User: Which surface does this two-helix minibinder cover on the EthD domain-containing protein from Fonsecaea?

Target: MALVRRKASMTPEEYSRHWREVHAPIVSPWLAKHGVLKYRQVHINPDSNKIMNGNAHGGNAHGGTLKVIDKDLGFDGILEVQVPSWESFRKALEDPYYVEVVRPDEQKFFDEKQIVWSLGSDYTGVDGGKALVGVEV

Starting binder: SNFSGMSIEEKEKMIAEMFEMQDEMSLKLAKMYQRVEETGSKKARKEFKEMKKMLEGMDDMLDDMREELREEMEEMEQ

A model of the two together, with the target as the first chain:
């Protein structure tokens, strides 16, 4: 998983369009070739960042007025790549396609200096509107 | 033509057109790499490298154009 910011020269609309319509077709076959189980893009709305950060977890608004915080406190996206192993992901990055095609395209719309990578595991409680786990009745 | 001499609206339109062209070329570059892998052709590799360099130049040009437009718009707000 990575937290990403758009390149400063690019509007949010340009960034999201390129990532969805150009970058996704470029990377998806390559990721699938290397056994990636899921590739997901979360396109974070700049206005919802302000609203969420101004009202998230607060639950108690002194004075009763919701205030939008106009600060760049968030990221523009979340890149999720679900792999069967670190080795599979490492092999993908060692494919010349990554350095020759994928990385140059990333540099067009991502701010490379602000990418925050994290490795973790996932656990799914609800999928397709169906609970996958619960308490016994 | 002379980008610096254009109106803000003309500059915005030119940037949008170049960005769309960049997107089309980026998809084409990925296809050209697949041809390189499938054929092993020196000609295919050369064509790929030429397109890649053209895209790098276009990206730099777009960055410069967007920065110039942003500065001009900020000056108008002052």
């Amino acid at each position: 998983m990575a937290l990403v910011r758009r390149k400063a020269s690019m509007t949010p609309e340009e960034y999201s369009r390129h990532w969805r319509e150009v970058h996704a077709p470029i990377v998806s076959p390559w990721l699938a070739k290397h056994g990636v189980l899921k590739y997901r893009q979360v396109h974070i709305n700049p206005d919802s960042n302000k609203i969420m950060n101004g009202n998230a977890h607060g639950g108690n608004a002194h004075g009763g007025t919701l205030k939008v915080i106009d600060k760049d406190l968030g990221f523009d996206g979340i890149l999720e790549v679900q792999v069967p192993s670190w080795e599979s992901f490492r092999k993908a990055l060692e494919d010349p396609y990554y350095v020759e095609v994928v990385r140059p395209d990333e540099q067009k719309f991502f701010d490379e200096k602000q990418i925050v990578w994290s490795l973790g595991s996932d656990y799914t409680g609800v999928d397709g509107g169906k609970a996958l786990v619960g308490v016994e009745v | 033509s002379n980008f610096s001499g254009m109106s803000i609206e003309e500059k915005e339109k030119m940037i949008a057109e170049m960005f769309e062209m960049q997107d089309e070329m980026s998809l084409k570059l990925a296809k050209m790499y697949q041809r390189v892998e499938e054929t092993g052709s020196k000609k295919a590799r050369k064509e790929f490298k030429e397109m890649k360099k053209m895209l790098e130049g276009m990206d730099d040009m777009l960055d410069d154009m967007r920065e110039e437009l942003r500065e001009e718009m900020e000056e108008m707000e002052q």

Model: It covers a largely helical face: the target's stretch from K7 to I26, and another from D95 to K108. All structures and outcomes here come from computation, with no experiment to confirm them.

User: The first change is Y33H. The binder's Y33, in helix 1, rests against target P96, Y97, E100 and V101. Does predicted binding go up, down or stay flat?

Model: Flat. Histidine loses P96 but keeps the others and hydrogen-bonds to E100, which may compensate. The starting design remains the current lead.

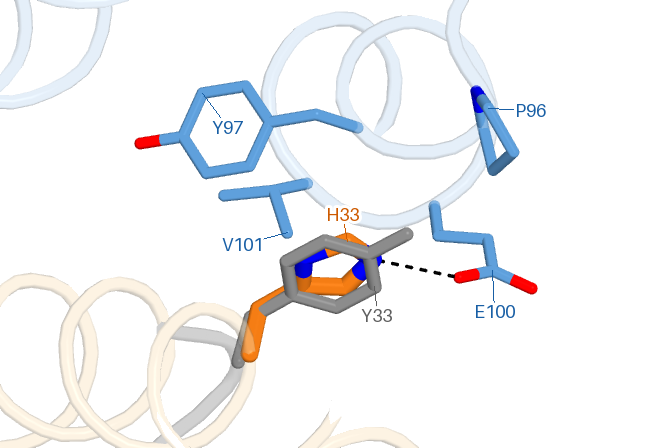
Y33H beside target P96, Y97, E100 and V101, with the old side chain gray, the new one orange and target residues blue. Each close-up shows one of several predicted models, with close polar atoms joined by dashes; only those that persist from model to model count as bonds in the text.

User: In helix 2, L55 grazes target K108, while R70 has no steady partner. Verdict on L55R+R70K?

Model: Detrimental, as modelled. R55 pairs with target D105 and K70 brushes A8, but binder links to K7, S9 and E14 disappear. Those losses may outweigh the gain, though neither change can be blamed alone.

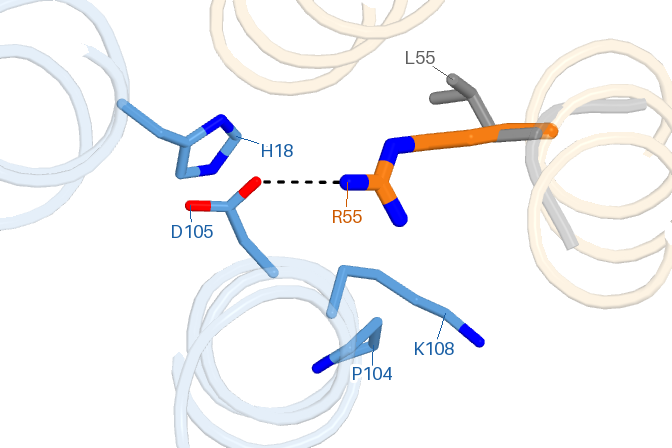
L55R with target H18, P104, D105 and K108.

User: I15, in helix 1, only skims target E14. Does I15T reduce binding?

Model: No, predicted binding holds. Threonine makes no steady contact, and binder D59 switches from target K7 to K108. Position 15 appears peripheral, and the change is not kept.

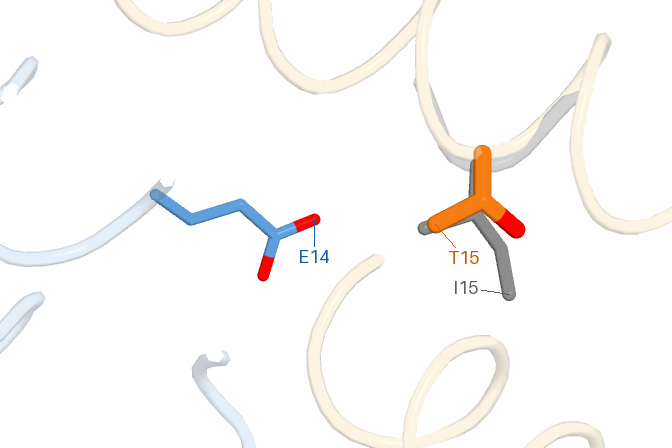
I15T near target E14.

User: Next is F48Y+L55E, in helix 2. F48 lies against target E100 and V101, and L55 grazes K108. Up, down or flat?

Model: Flat in the prediction. Y48 hydrogen-bonds to E100 and E55 forms a salt bridge with K108, while the contacts from position 48 to V101 and binder Q22 to K108 lapse. It looks like an even trade, and neither is kept.

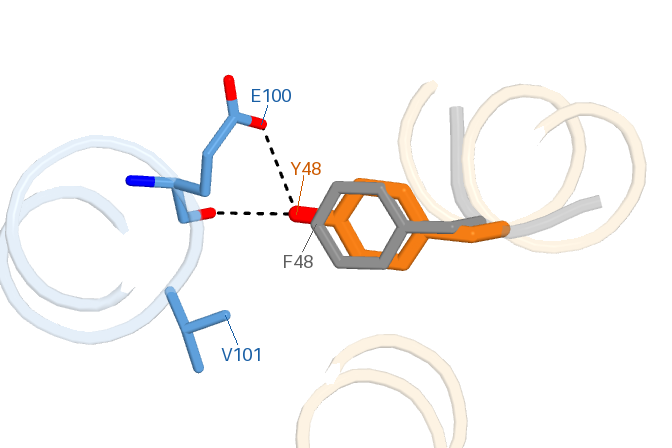
F48Y with target E100 and V101.

User: M73, late in helix 2, has no steady target contact. What is the verdict on M73E?

Model: Beneficial, by the prediction, so it joins the current lead. E73 has no steady partner either. Binder R66 gains a hydrogen bond to the backbone of target S9, but the contacts don't explain how position 73 helps.

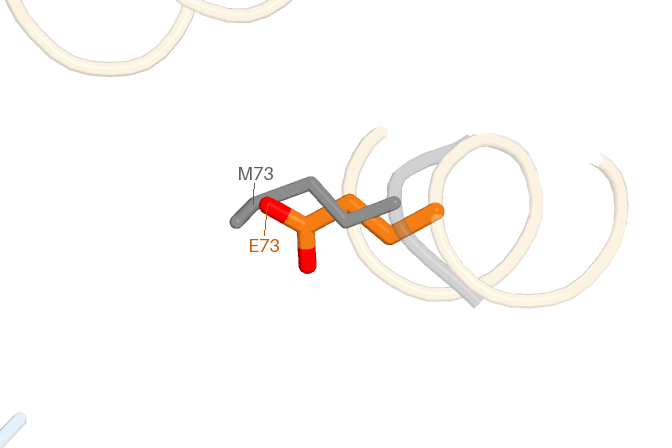
M73E, with no target residue close enough to draw.

User: D63, in helix 2, forms a salt bridge with target K7 and a hydrogen bond with S9. Does D63Q weaken binding?

Model: No, it is expected to hold. Glutamine simply leans on both residues, suggesting that the charge is dispensable here. The current lead keeps D63.

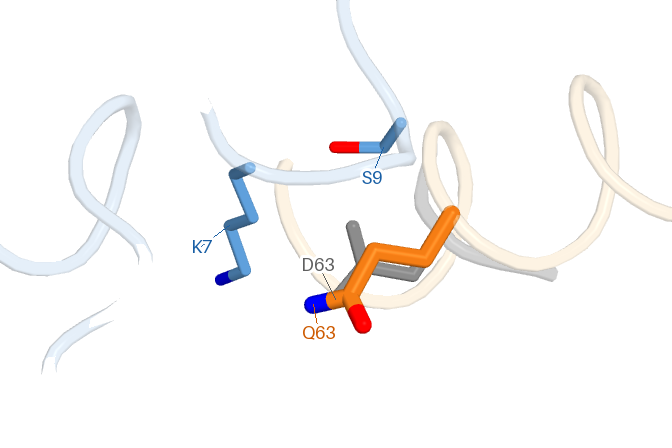
D63Q with target K7 and S9.

User: The binder's Q22, in helix 1, lies against target K108. Which way does Q22D move binding?

Model: The prediction is flat. D22 forms a salt bridge with K108, and binder D59 also turns to K108, abandoning K7. Gain and loss may cancel, and Q22 stays.

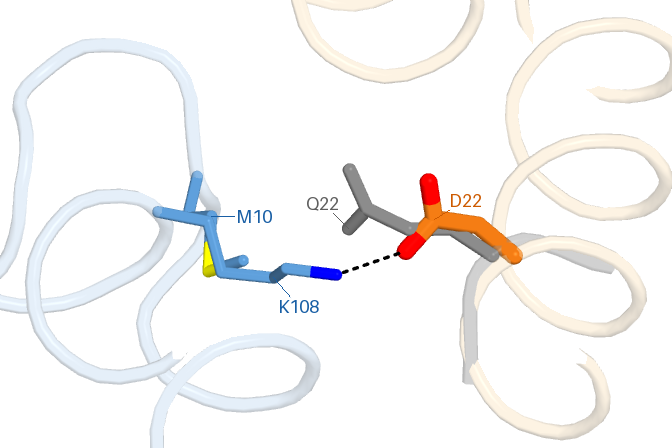
Q22D with target M10 and K108.

User: The binder's S26, in helix 1, hydrogen-bonds to target K108. Your verdict on S26K?

Model: Predicted to be detrimental. Lysine reaches target V22 and D105 but gives up that hydrogen bond, and binder F19 leaves M10 and E14. A long, positive side chain may sit poorly so near K108.

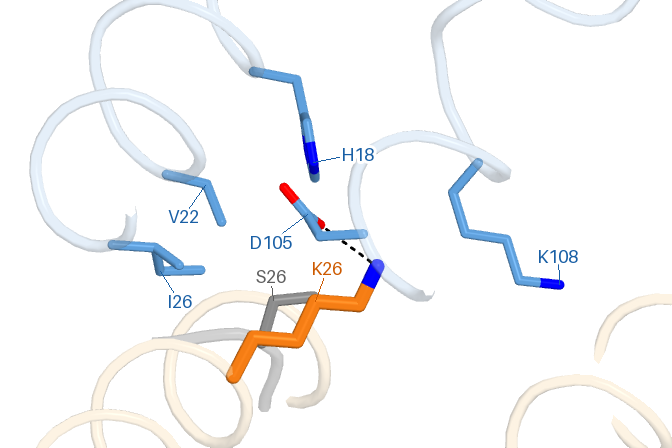
S26K among target H18, V22, I26, D105 and K108.

User: F19, in helix 1, contacts target M10 and E14, while D63 holds K7 and S9. Does F19D+D63E reduce binding?

Model: No, it increases predicted binding, and both enter the current lead. D19 pairs with target R17, and E63 keeps only the S9 bond. Binder E37 and D59 gain salt bridges to target K33 and K108, though some other links go. Better charge matching is plausible, but the credit can't be divided.

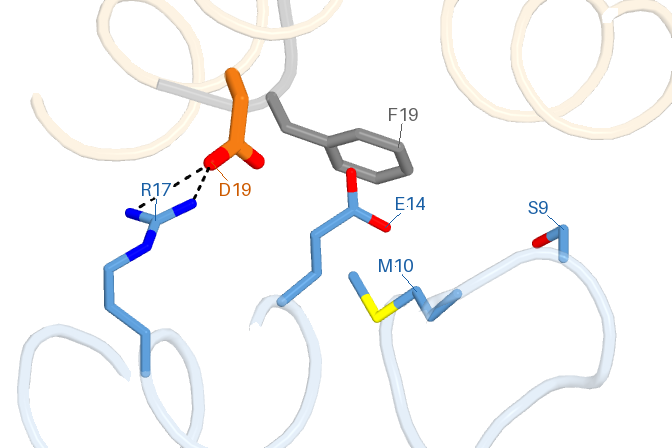
F19D with target S9, M10, E14 and R17.

User: Now Y33H on this lead, where the tyrosine touches target P96, Y97, E100 and V101. Up, down or flat?

Model: Sharply down in the prediction, with no reliable placement of the binder. The starting design tolerated histidine, so the tyrosine's importance seems to depend on the rest of the sequence.

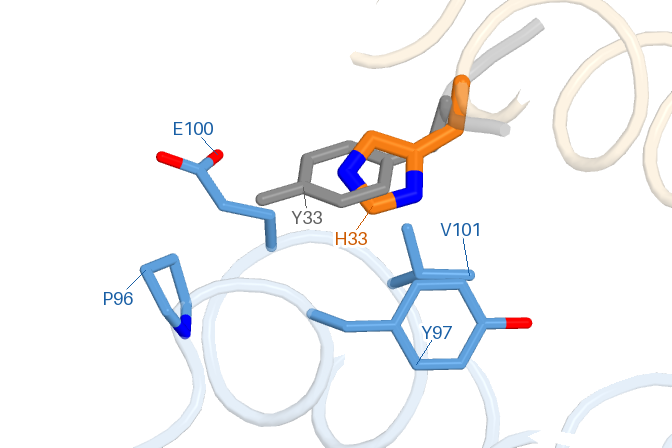
Y33H laid onto the earlier design's pose, with target P96, Y97, E100 and V101.

User: The binder's D19 pairs with target R17. Verdict on D19W?

Model: Detrimental, as computed. Tryptophan settles against target M10 without the salt bridge, and binder R66 and R70 lose contacts with M10 and S9. Negative charge seems to suit this spot better than aromatic bulk.

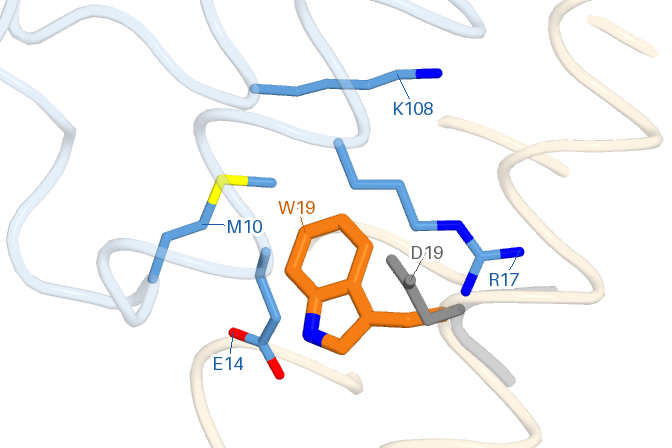
D19W with target M10, E14, R17 and K108.

User: In helix 1, A30 lightly touches target I26, Y97 and V101, and Y33 covers P96, Y97, E100 and V101. Does A30S+Y33N cost binding?

Model: Yes, the predicted loss is large. The binder adopts a different pose, where neither new residue has a steady contact. Small polar side chains probably cover this partly hydrophobic patch poorly, though their separate effects are unknown.

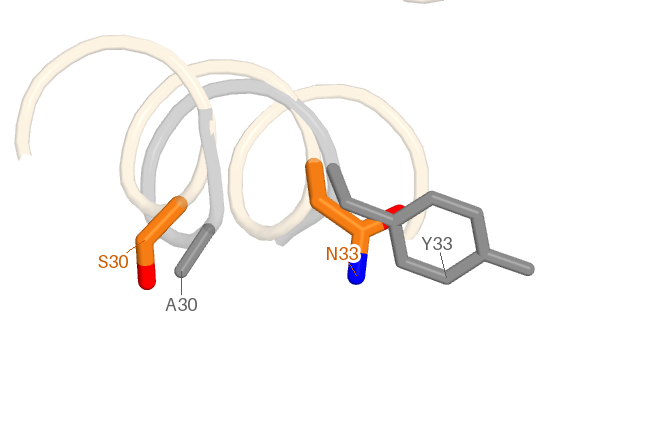
A30S+Y33N, with the old binder laid onto the new pose and no target residue close enough to draw.

User: L27, in helix 1, sits on target V22 and P25. D59, in helix 2, pairs with K108. Where does L27M+D59R take binding?

Model: Far down, as modelled. M27 keeps only V22, R59 turns to target P104 and D105, and binder S26 loses its bond to K108. Poorer packing, the charge reversal or both could be responsible.

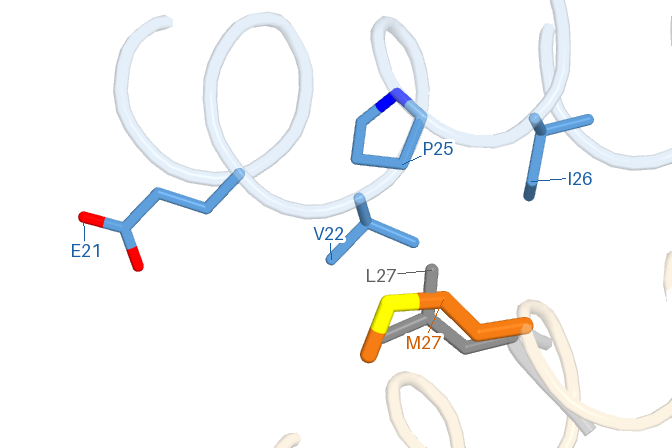
L27M with target E21, V22, P25 and I26.

User: E37, in helix 1, pairs with target K33 but lies near the similarly charged D95. What's the verdict on E37Q?

Model: Neutral, the prediction says. Glutamine hydrogen-bonds to D95, so relief from repulsion may offset the lost salt bridge. E37 stays.

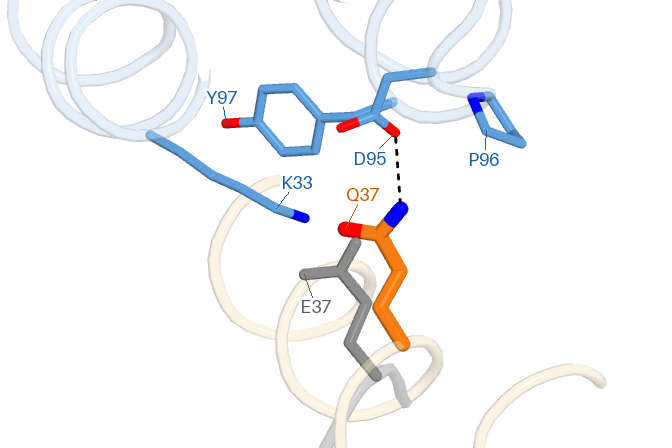
E37Q with target K33, D95, P96 and Y97.

User: With Y33 on the target's P96, Y97, E100 and V101, and E37 paired with target K33, does Y33L+E37D reduce binding?

Model: Yes, predicted binding falls steeply. Leucine misses P96, the shorter D37 finds no steady partner, and binder D59 loses its K108 salt bridge. Since E37Q gave up the K33 pairing harmlessly, suspicion falls on the missing tyrosine, but this pair doesn't isolate it.

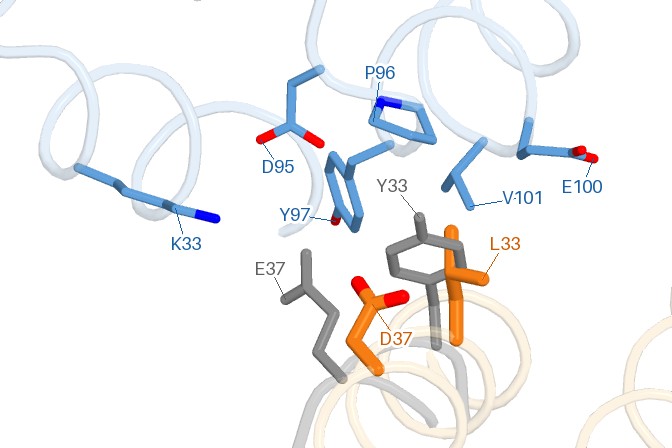
Y33L+E37D with target K33, D95, P96, Y97, E100 and V101.

User: The binder's Q22 still lies against target K108. With Q22D on the current lead, is binding up, down or flat?

Model: Up in the prediction, and it is carried forward. D22 again forms a salt bridge with K108. This time binder D59 already faces K108 and has no K7 link to lose, which may be why the same change now helps.

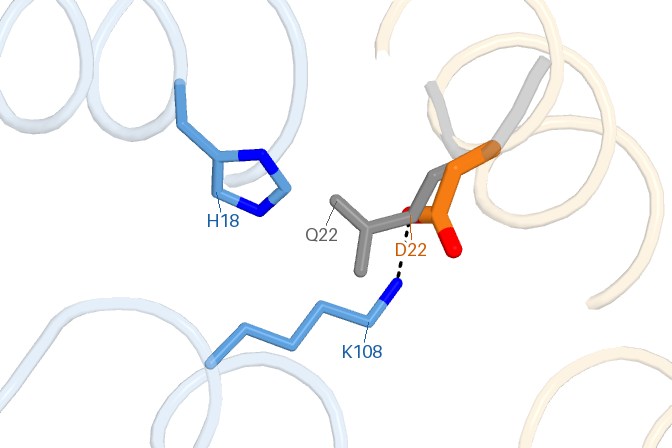
Q22D with target H18 and K108.

User: Y33 now contacts target Y97, E100 and V101, while E67, in helix 2, just brushes S9. Verdict on Y33H+E67I?

Model: Strongly detrimental, as predicted, and no trustworthy pose emerges. Y33H alone did this to the previous lead, so it may be enough, leaving E67I's role unclear.

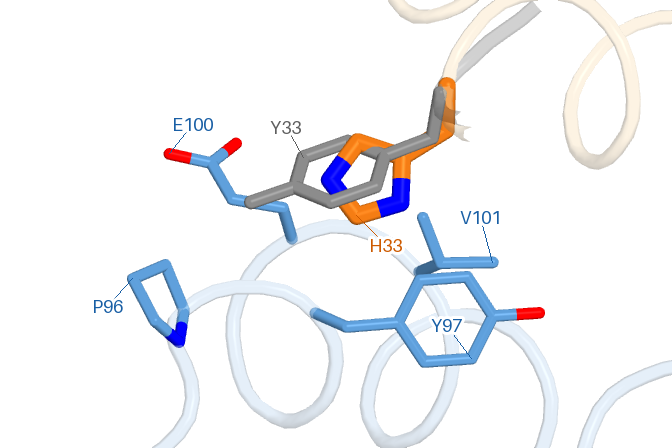
Y33H laid onto the earlier design's pose, with target P96, Y97, E100 and V101.

User: R66, in helix 2, lies along target S9 and M10 and forms a salt bridge with E14. Does R66A reduce binding?

Model: Yes, a reduction is predicted. Alanine makes no steady contact, and binder E63 loses its bond to S9. Arginine's reach and charge likely help secure this end of the interface.

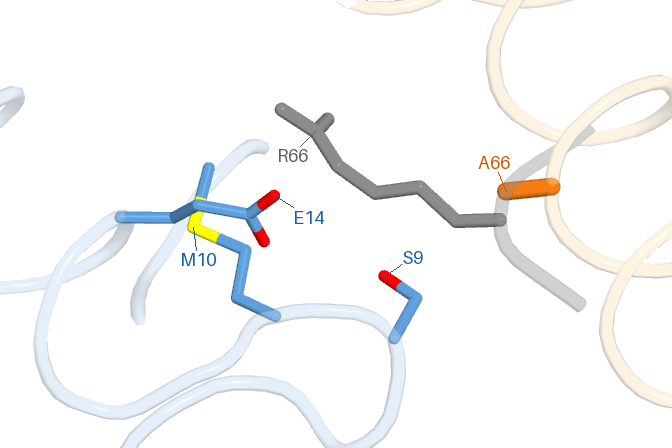
R66A with target S9, M10 and E14.

User: Take Y33H alone on the current lead, with the tyrosine against target Y97, E100 and V101. Up, down or flat?

Model: Far down in the prediction, again without a dependable pose. E67I is therefore not needed for the collapse. Histidine's smaller, more polar ring may hold this patch too loosely in this background.

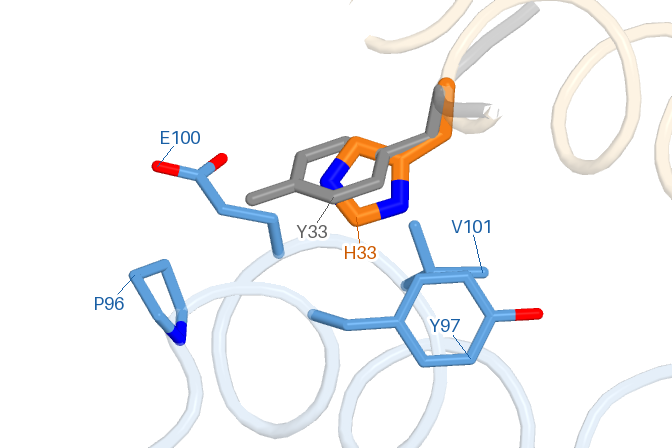
Y33H alone, laid onto the earlier design's pose, with target P96, Y97, E100 and V101.

User: Which design comes out best overall?

Model: The one carrying F19D+Q22D+D63E+M73E. Its predicted binding is far better than the starting design's, and its interface is modelled with confidence.

Final binder: SNFSGMSIEEKEKMIAEMDEMDDEMSLKLAKMYQRVEETGSKKARKEFKEMKKMLEGMDDMLEDMREELREEEEEMEQ

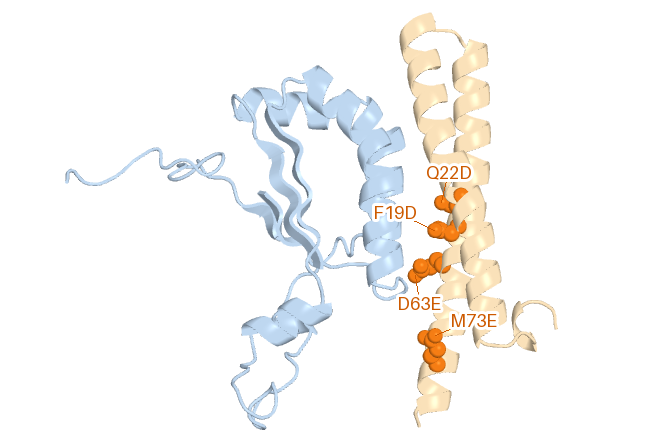
The whole final complex, with the target pale blue, the binder pale orange and side chains that differ from the start as orange spheres.

User: So what does this target want from a binder?

Model: The predictions favor acidic side chains facing its positive ones: binder D19 and D23 at target R17, and D22 and D59 at K108, where the small S26 adds a hydrogen bond. They also favor arginine at binder position 66, reaching target S9, M10 and E14, with E63 and R70 bonding to S9 nearby.

Packing comes from binder L27 on target V22 and P25, and from Y33 and F48 around E100 and V101, with K52 pairing with E100. Tyrosine is the safest choice at 33, since every replacement after F19D+D63E, alone or paired, brings a large predicted loss. Binder positions 15, 37 and 63 tolerate the neutral polar residues tried, and glutamate is favored at 73 for unclear reasons.

The predictions argue against tryptophan at 19, alanine at 66 and new positive charges near target K108. Variants with lysine at 26 or arginine at 55 or 59 all reach D105 yet fare worse, although both arginines come with a second change. An added salt bridge alone does not guarantee a better design.